A nanobody series against bacterial ribosomal protein bL21

The target was bL21, a protein of the large ribosomal subunit: MYAVVKTGGKEYKISKGDLVRVEKLEGKVGDQVTLSDVLMVSDEGQVQVGTPFLANTMITGEIVQEIKGKKVLTYKMKRRKNYRRFKGHRQTYTYLKVNDIQTGTME

The starting binder was a nanobody (VHH): EVQLLESGGGEVQPGGSLRLSCAASGFTFSDYIMSWYRQAPGKQREWVSTIGPSGSTMYAESVKGRFTISRDNAKNTLYLQMSSLRAEDTAVYYCATGIRLGPRYSGVRKIYWGQGTLVTVKP

Modelled complex:
Amino acid sequence: MYAVVKTGGKEYKISKGDLVRVEKLEGKVGDQVTLSDVLMVSDEGQVQVGTPFLANTMITGEIVQEIKGKKVLTYKMKRRKNYRRFKGHRQTYTYLKVNDIQTGTME
Amino acid sequence: EVQLLESGGGEVQPGGSLRLSCAASGFTFSDYIMSWYRQAPGKQREWVSTIGPSGSTMYAESVKGRFTISRDNAKNTLYLQMSSLRAEDTAVYYCATGIRLGPRYSGVRKIYWGQGTLVTVKP
Repeated sequence: MYAVVKTGGKEYKISKGDLVRVEKLEGKVGDQVTLSDVLMVSDEGQVQVGTPFLANTMITGEIVQEIKGKKVLTYKMKRRKNYRRFKGHRQTYTYLKVNDIQTGTME
Repeated sequence: EVQLLESGGGEVQPGGSLRLSCAASGFTFSDYIMSWYRQAPGKQREWVSTIGPSGSTMYAESVKGRFTISRDNAKNTLYLQMSSLRAEDTAVYYCATGIRLGPRYSGVRKIYWGQGTLVTVKP
């Protein structure tokens, strides 16, 4: 059984027990969280796809680590002004341990 | 300060009924999804039922048709009506809610738990 969830503008394929690196979440290590923006679930070959999200599915997990990634450069160029601007930026990521994929029966 | 206080647990015979309550405070109750979970001895905590702010409900397959979740937004209270109870329903039952953790559209919420109320279905 796996699901595809959307968080931080990105999509992640997850299964129960996975350690997944996602875009930074507000929270502390040890916080138990839910992810409700579930795009699809596949269970034993049966696929459910949301429009855009499945209303009957939620993911529970735990924040296990926050880590800073490598510094990256941002390039900008404007029309009619031929200048270049580079900015230093360090991405922060959150590691989630996926505890459960909850599916229920709804109307 | 988010607080969730469960009550209504106790001992009951198989086939019996119980109604659990959860008094909530420290957040705008009417805006949030509310859930029941349970944990049997020696097992992991499992989801039971969820009710949305507008009253839409979801149930785990193992309890569908036997349990009814409801809420009273005026009293900030979540309920679980349990009927046709079985030995496998013996567990500590927890009230839970998810409070927004990140940006409005992230879909990520921190789970807050109550202390739990014990339900024992005697053989």

Residues are numbered sequentially along each chain, without an antibody numbering scheme. All structures and binding changes here were predicted by computation, and none was measured.

The site had two main parts. In one, the binder's CDR3 ran alongside a target strand and the loop after it, with binder G107, R109 and I111 making backbone hydrogen bonds to target S36, T34 and Q32, respectively. Around this pairing, binder V108 rested on target L25 and V33, binder L101 lay against the target's L25–G27 loop, binder K110 formed a salt bridge with target D31, and framework W113 hydrogen-bonded to target Q32. In the other part, CDR2 and nearby framework residues met target N56 and the target's C-terminal stretch from Q102 onward.

Trial 1. Modelled with the target, the G52Y/T57V variant appeared to be a stronger binder than the start. In CDR2, G52 had made no stable contact, whereas tyrosine reached target M106, a flexible, nonpolar partner well suited to an aromatic ring. Binder T57 had only grazed target T105 and M106, while valine made a backbone hydrogen bond with target E107. The trial did not separate the two contributions, and both substitutions were carried forward as the working design.

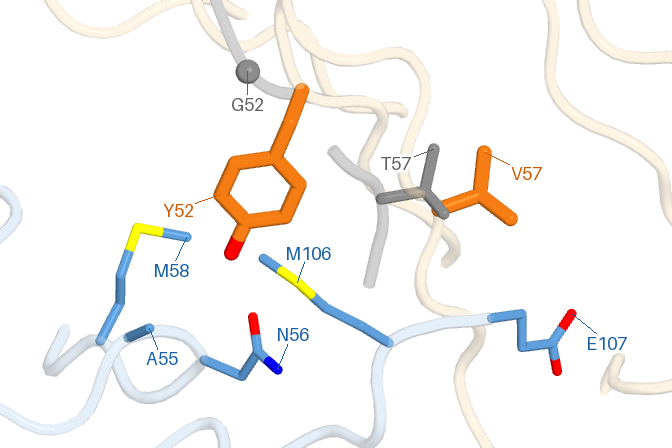
G52Y/T57V near target A55, N56, M58, M106 and E107, with old side chains in gray, new ones in orange and target residues in blue. These views use one predicted model apiece and draw its polar contacts as dashes; only those that persist from model to model count as bonds in the text.

Trial 2. According to the structural model, V57T/V108I decreased binding relative to the working design. Returning to threonine at binder position 57 lost the backbone bond with target E107. In CDR3, isoleucine kept valine's contacts with target L25 and V33 and added T7 and L35. The lost bond may have outweighed the extra packing, or the larger side chain may have fitted less well. Neither substitution was kept.

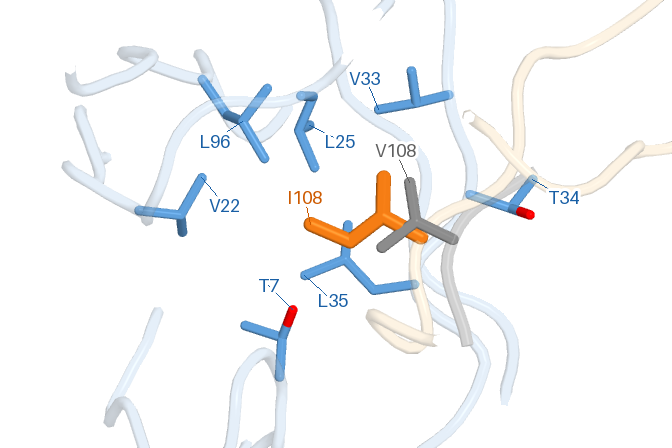
V108I among target T7, L25, V33 and L35.

Trial 3. With G107V, predicted binding moved sharply downward. The backbone of this CDR3 glycine had hydrogen-bonded to target S36, but the valine variant could not be placed reliably on the target. Glycine allows close approaches and backbone angles that are difficult for a branched residue, which may explain the cost. The working design kept G107.

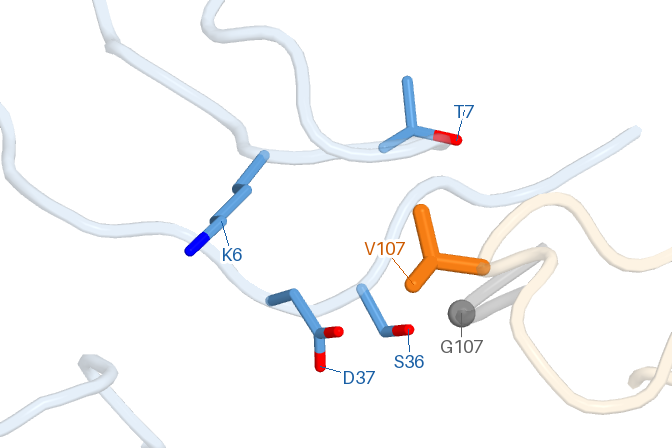
G107V beside target K6, T7, S36 and D37.

Trial 4. Next came R109G, which lowered the predicted affinity and was set aside. This CDR3 position still paired with target T34 through its backbone. Nearby, binder L101 lost target G27, binder V108 exchanged target V33 for L35, and binder Y105 gained target L25 and E26. Glycine is a poor strand former, so it may have loosened the segment that positioned these side chains.

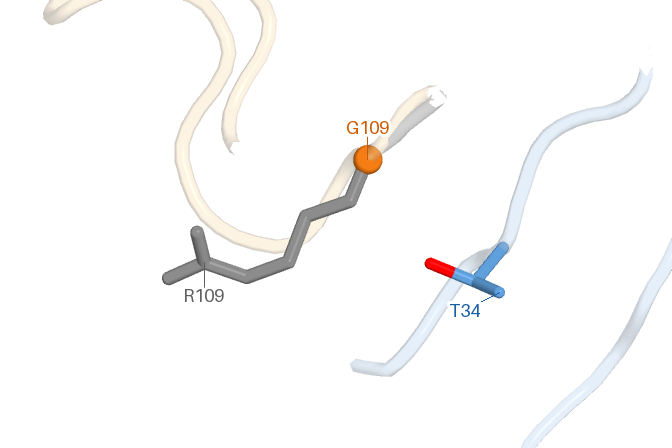
R109G opposite target T34.

Trial 5. P103I/V108L was evaluated for its effect on binding, and the prediction was neutral. In CDR3, P103 had only brushed target E26, whereas I103 and its neighbor R104 both hydrogen-bonded to it through their backbones. Binder L108 kept target V33 but traded L25 for E26 and L35, and binder Y105 reached target G8. The added contacts brought no clear advantage, so the working design stayed as it was.

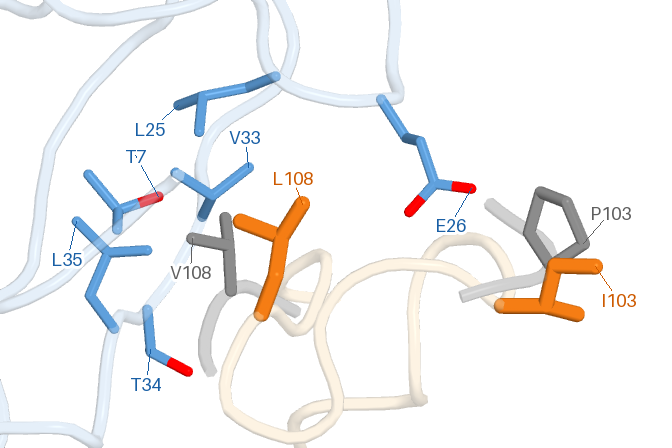
P103I/V108L with target L25, E26, V33 and L35.

Trial 6. The computed verdict on L101G/G107Q was strongly detrimental. Binder L101 had lain against target E26 and G27, and binder G107 had bonded to target S36, but the variant gave no dependable arrangement to compare. Removing the leucine side chain, crowding the glycine position, or both could have unsettled CDR3. The pair was dropped.

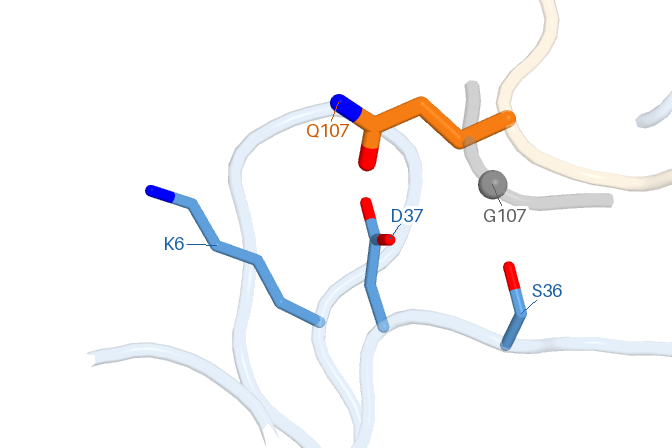
G107Q near target K6, S36 and D37.

Trial 7. The Y52L/R109Y variant, modelled in complex, seemed a far weaker binder and was not retained. Binder Y52 had touched target M106, and binder R109 had paired with target T34. The variant's position on the target was too uncertain for contacts to show whether the smaller CDR2 residue or the new CDR3 ring was responsible.

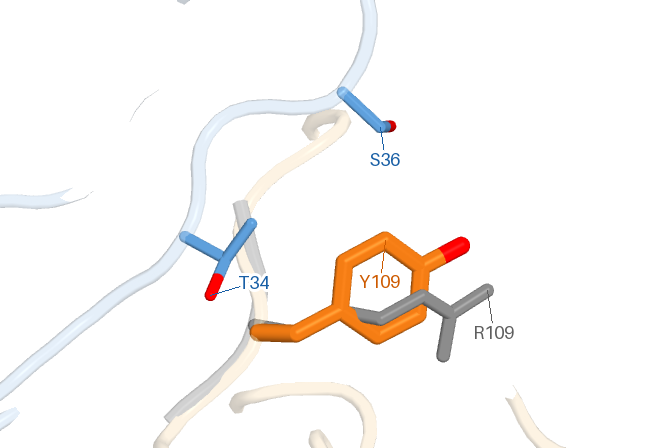
R109Y beside target T34 and S36.

Trial 8. The model indicated that Y52I/L101F greatly decreased binding. The binder lost the ring that had met target M106, and a bulkier, more rigid side chain replaced the leucine beside target E26 and G27. Both new residues were hydrophobic, suggesting that shape mattered at one or both positions, but no trustworthy complex emerged to check this. Neither was adopted.

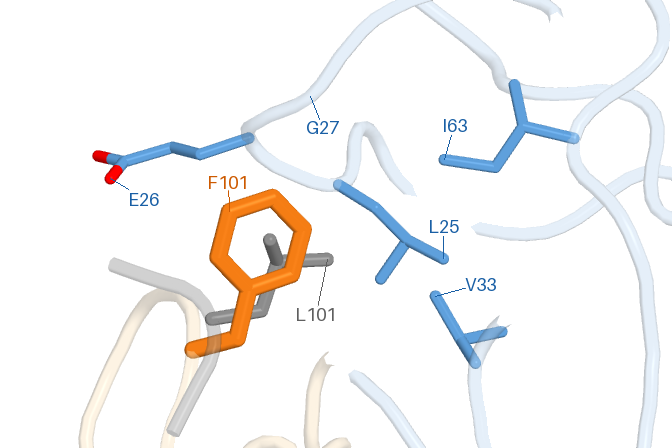
L101F among target L25, E26, G27, V33 and I63.

Trial 9. For Y52F/I111L, the predicted direction of binding was downward. Phenylalanine, lacking tyrosine's hydroxyl, lay against target A55 and N56 instead of M106. In CDR3, leucine kept the backbone bond with target Q32 but lost contact with V33. Binder Y37 also lost its hydrogen bond to target Q102, and binder G107 its backbone pairing with target S36. Gains such as a bond between binder S106 and target G8 apparently did not compensate, and both substitutions were discarded.

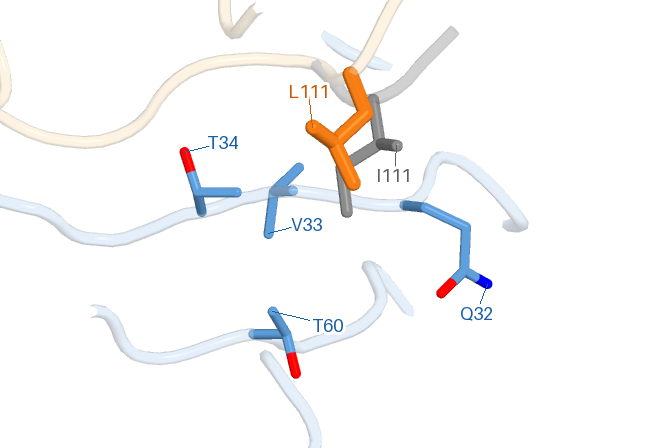
I111L against target Q32, V33, T34 and T60.

Trial 10. With M58Q in the binder's CDR2, expected affinity fell far below that of the working design. Methionine had touched target N56 and G104, while glutamine left N56 and lay along target Q102, T103 and G104. The two side chains are similar in length, so the likely difficulty was placing a polar amide, which is costly to bury, where it made no hydrogen bond. Methionine stayed.

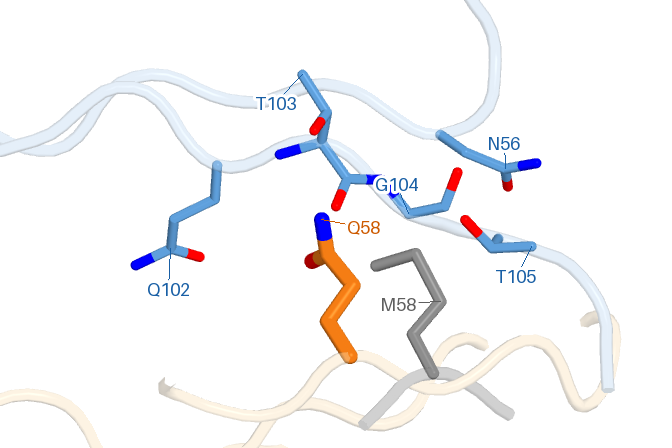
Binder M58Q with target N56 and Q102 through T105.

Trial 11. When Y105H/G107V was evaluated, the prediction was unfavorable. In CDR3, Y105 had rested on target D37 and hydrogen-bonded to it, whereas the shorter histidine found no lasting partner. Binder V107 touched target D37 but lacked glycine's bonds to target S36. Valine could therefore be accommodated in a modelled complex, though the contacts did not explain why this pair fared less badly than G107V alone. It was not carried forward.

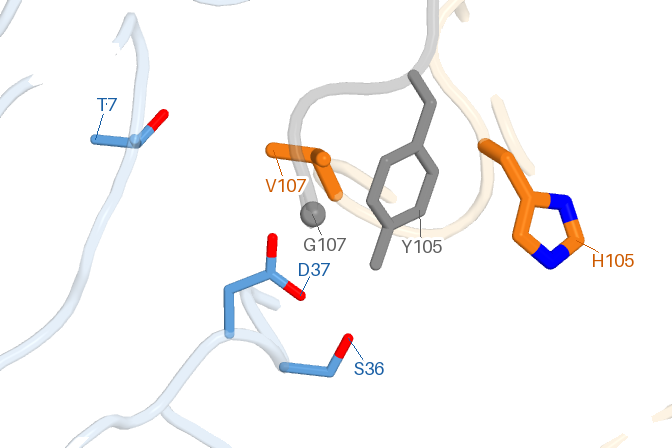
Y105H/G107V near target T7, S36 and D37.

Trial 12. V57H was judged beneficial to predicted binding. This CDR2 position kept its backbone bond with target E107, and histidine also settled against that residue, while binder V108 gained contact with target L35. A polar imidazole plausibly suited the glutamate better than valine had, although no salt bridge appeared. H57 joined Y52 in the working design.

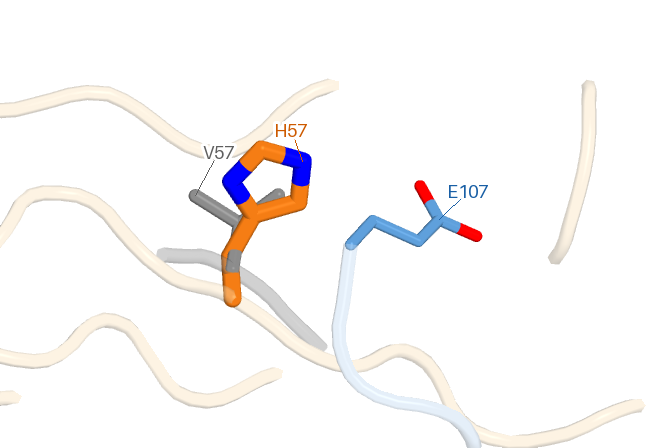
V57H beside target E107.

Trial 13. In the modelled complex, the I111T variant looked a much weaker binder than the new working design. Isoleucine had covered target Q32, V33, T34 and T60. Threonine kept the backbone pairing and added a hydrogen bond to the backbone of target Q32, but packed against that residue alone. Neither this bond nor a new contact between binder I33 and target M58 seemed to replace the lost nonpolar coverage, and I111 remained.

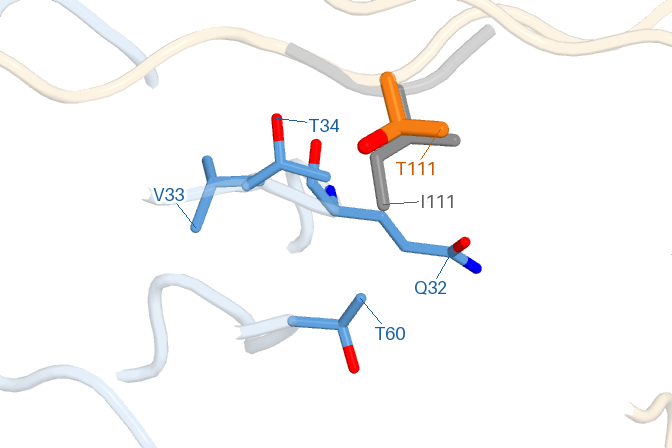
I111T facing target Q32, V33, T34 and T60.

Trial 14. According to the model, S56G/I111L reduced binding. In CDR2, S56 had rested on target M106, which glycine scarcely reached, and binder M58 lost that contact too. Binder L111 held target Q32 and T34 but gave up V33 and T60. Leucine had also missed target V33 in trial 9, suggesting that isoleucine's branching fitted better, although neither trial isolated it. The pair was left behind.

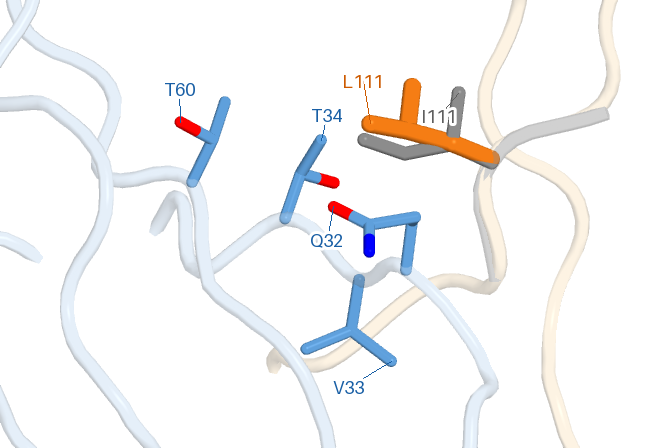
I111L alongside target Q32, V33, T34 and T60.

Trial 15. Y105F/S106G shifted predicted binding downward. Without the hydroxyl, the binder's ring at position 105 lost its hydrogen bond to target D37 and lay against target E26 instead. Binder S106 had made only glancing contact with target K6, T7 and D37, and glycine made none consistently. The missing bond was a plausible cause, as was added flexibility in CDR3. The working design was unchanged.

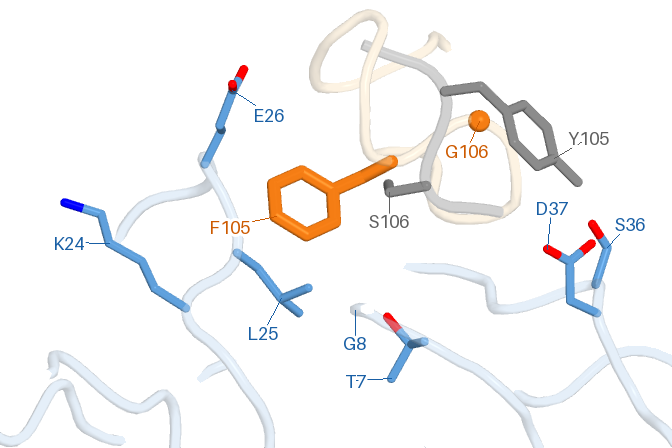
Y105F/S106G with target T7, E26, S36 and D37.

Trial 16. In the case of Y52T, computed affinity was greatly lowered. In the working design, Y52 hydrogen-bonded to the backbone of target A55 and leaned on target M106. Threonine held neither contact, presumably because it was too short. This single substitution showed tyrosine's value more directly than the paired ones had, and Y52 was kept.

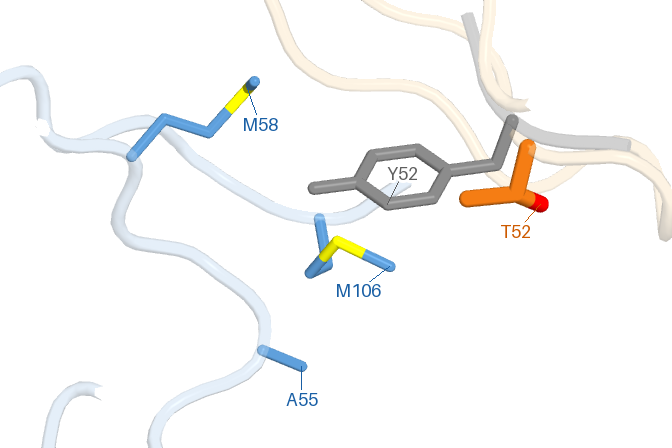
Y52T near target A55, M58 and M106.

Trial 17. G98Q was assessed, and its predicted effect on binding was favorable. This CDR3 glycine had made no persistent contact, whereas glutamine hydrogen-bonded to target T34 and lay against target T34 and M58. Binder Y52 also gained target M58, while binder V108 lost target L35. The longer side chain seemed to fill unused space while giving its amide a partner, and it was carried forward.

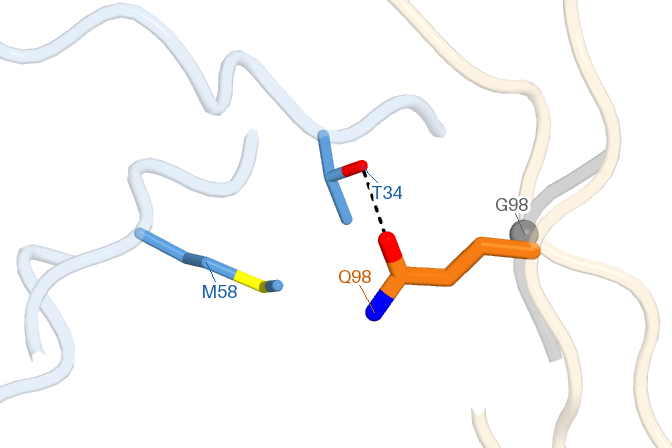
G98Q beside target T34 and M58.

The best design of the series carried G52Y/T57H/G98Q relative to the start. It ranked far above the start in predicted binding, and its interface was modelled with confidence.

Its sequence was: EVQLLESGGGEVQPGGSLRLSCAASGFTFSDYIMSWYRQAPGKQREWVSTIYPSGSHMYAESVKGRFTISRDNAKNTLYLQMSSLRAEDTAVYYCATQIRLGPRYSGVRKIYWGQGTLVTVKP

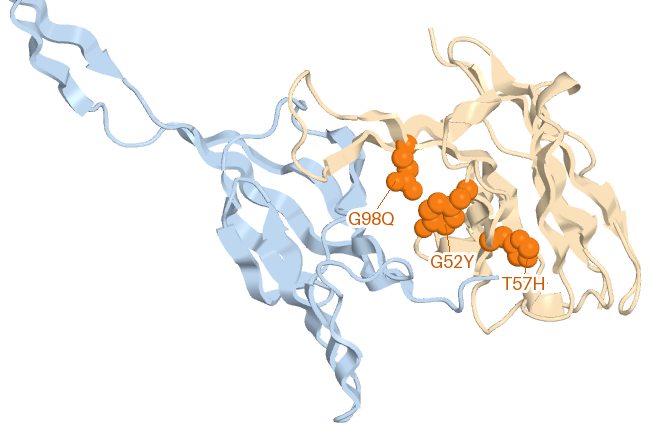
The whole final complex, with the target in pale blue, the binder in pale orange and the side chains of G52Y/T57H/G98Q as orange spheres.

Against this target, the predictions favor a CDR3 that pairs its backbone with target Q32, T34 and S36. Along that stretch of the binder, they prefer glycine at 107, arginine over glycine at 109, and isoleucine at 111 for nonpolar coverage of the strand. An aliphatic residue at binder 108 meets target V33, with no evident gain from going larger than valine. Polar groups are favored where they reach a partner without giving up packing, as with binder Q98 at target T34 and probably binder Y105 at target D37.

In CDR2, the predictions favor tyrosine at 52 to span target A55, M58 and M106, histidine at 57 against target E107, and methionine at 58 beside target N56. Binder Y37, W47, K110 and W113 also form part of the interface but were never varied, and binder S56 and L101 were changed only in pairs. The clearest things to avoid in the binder are bulk at 107, glycine at 109, a short side chain at 52, and polar replacements at 58 or 111.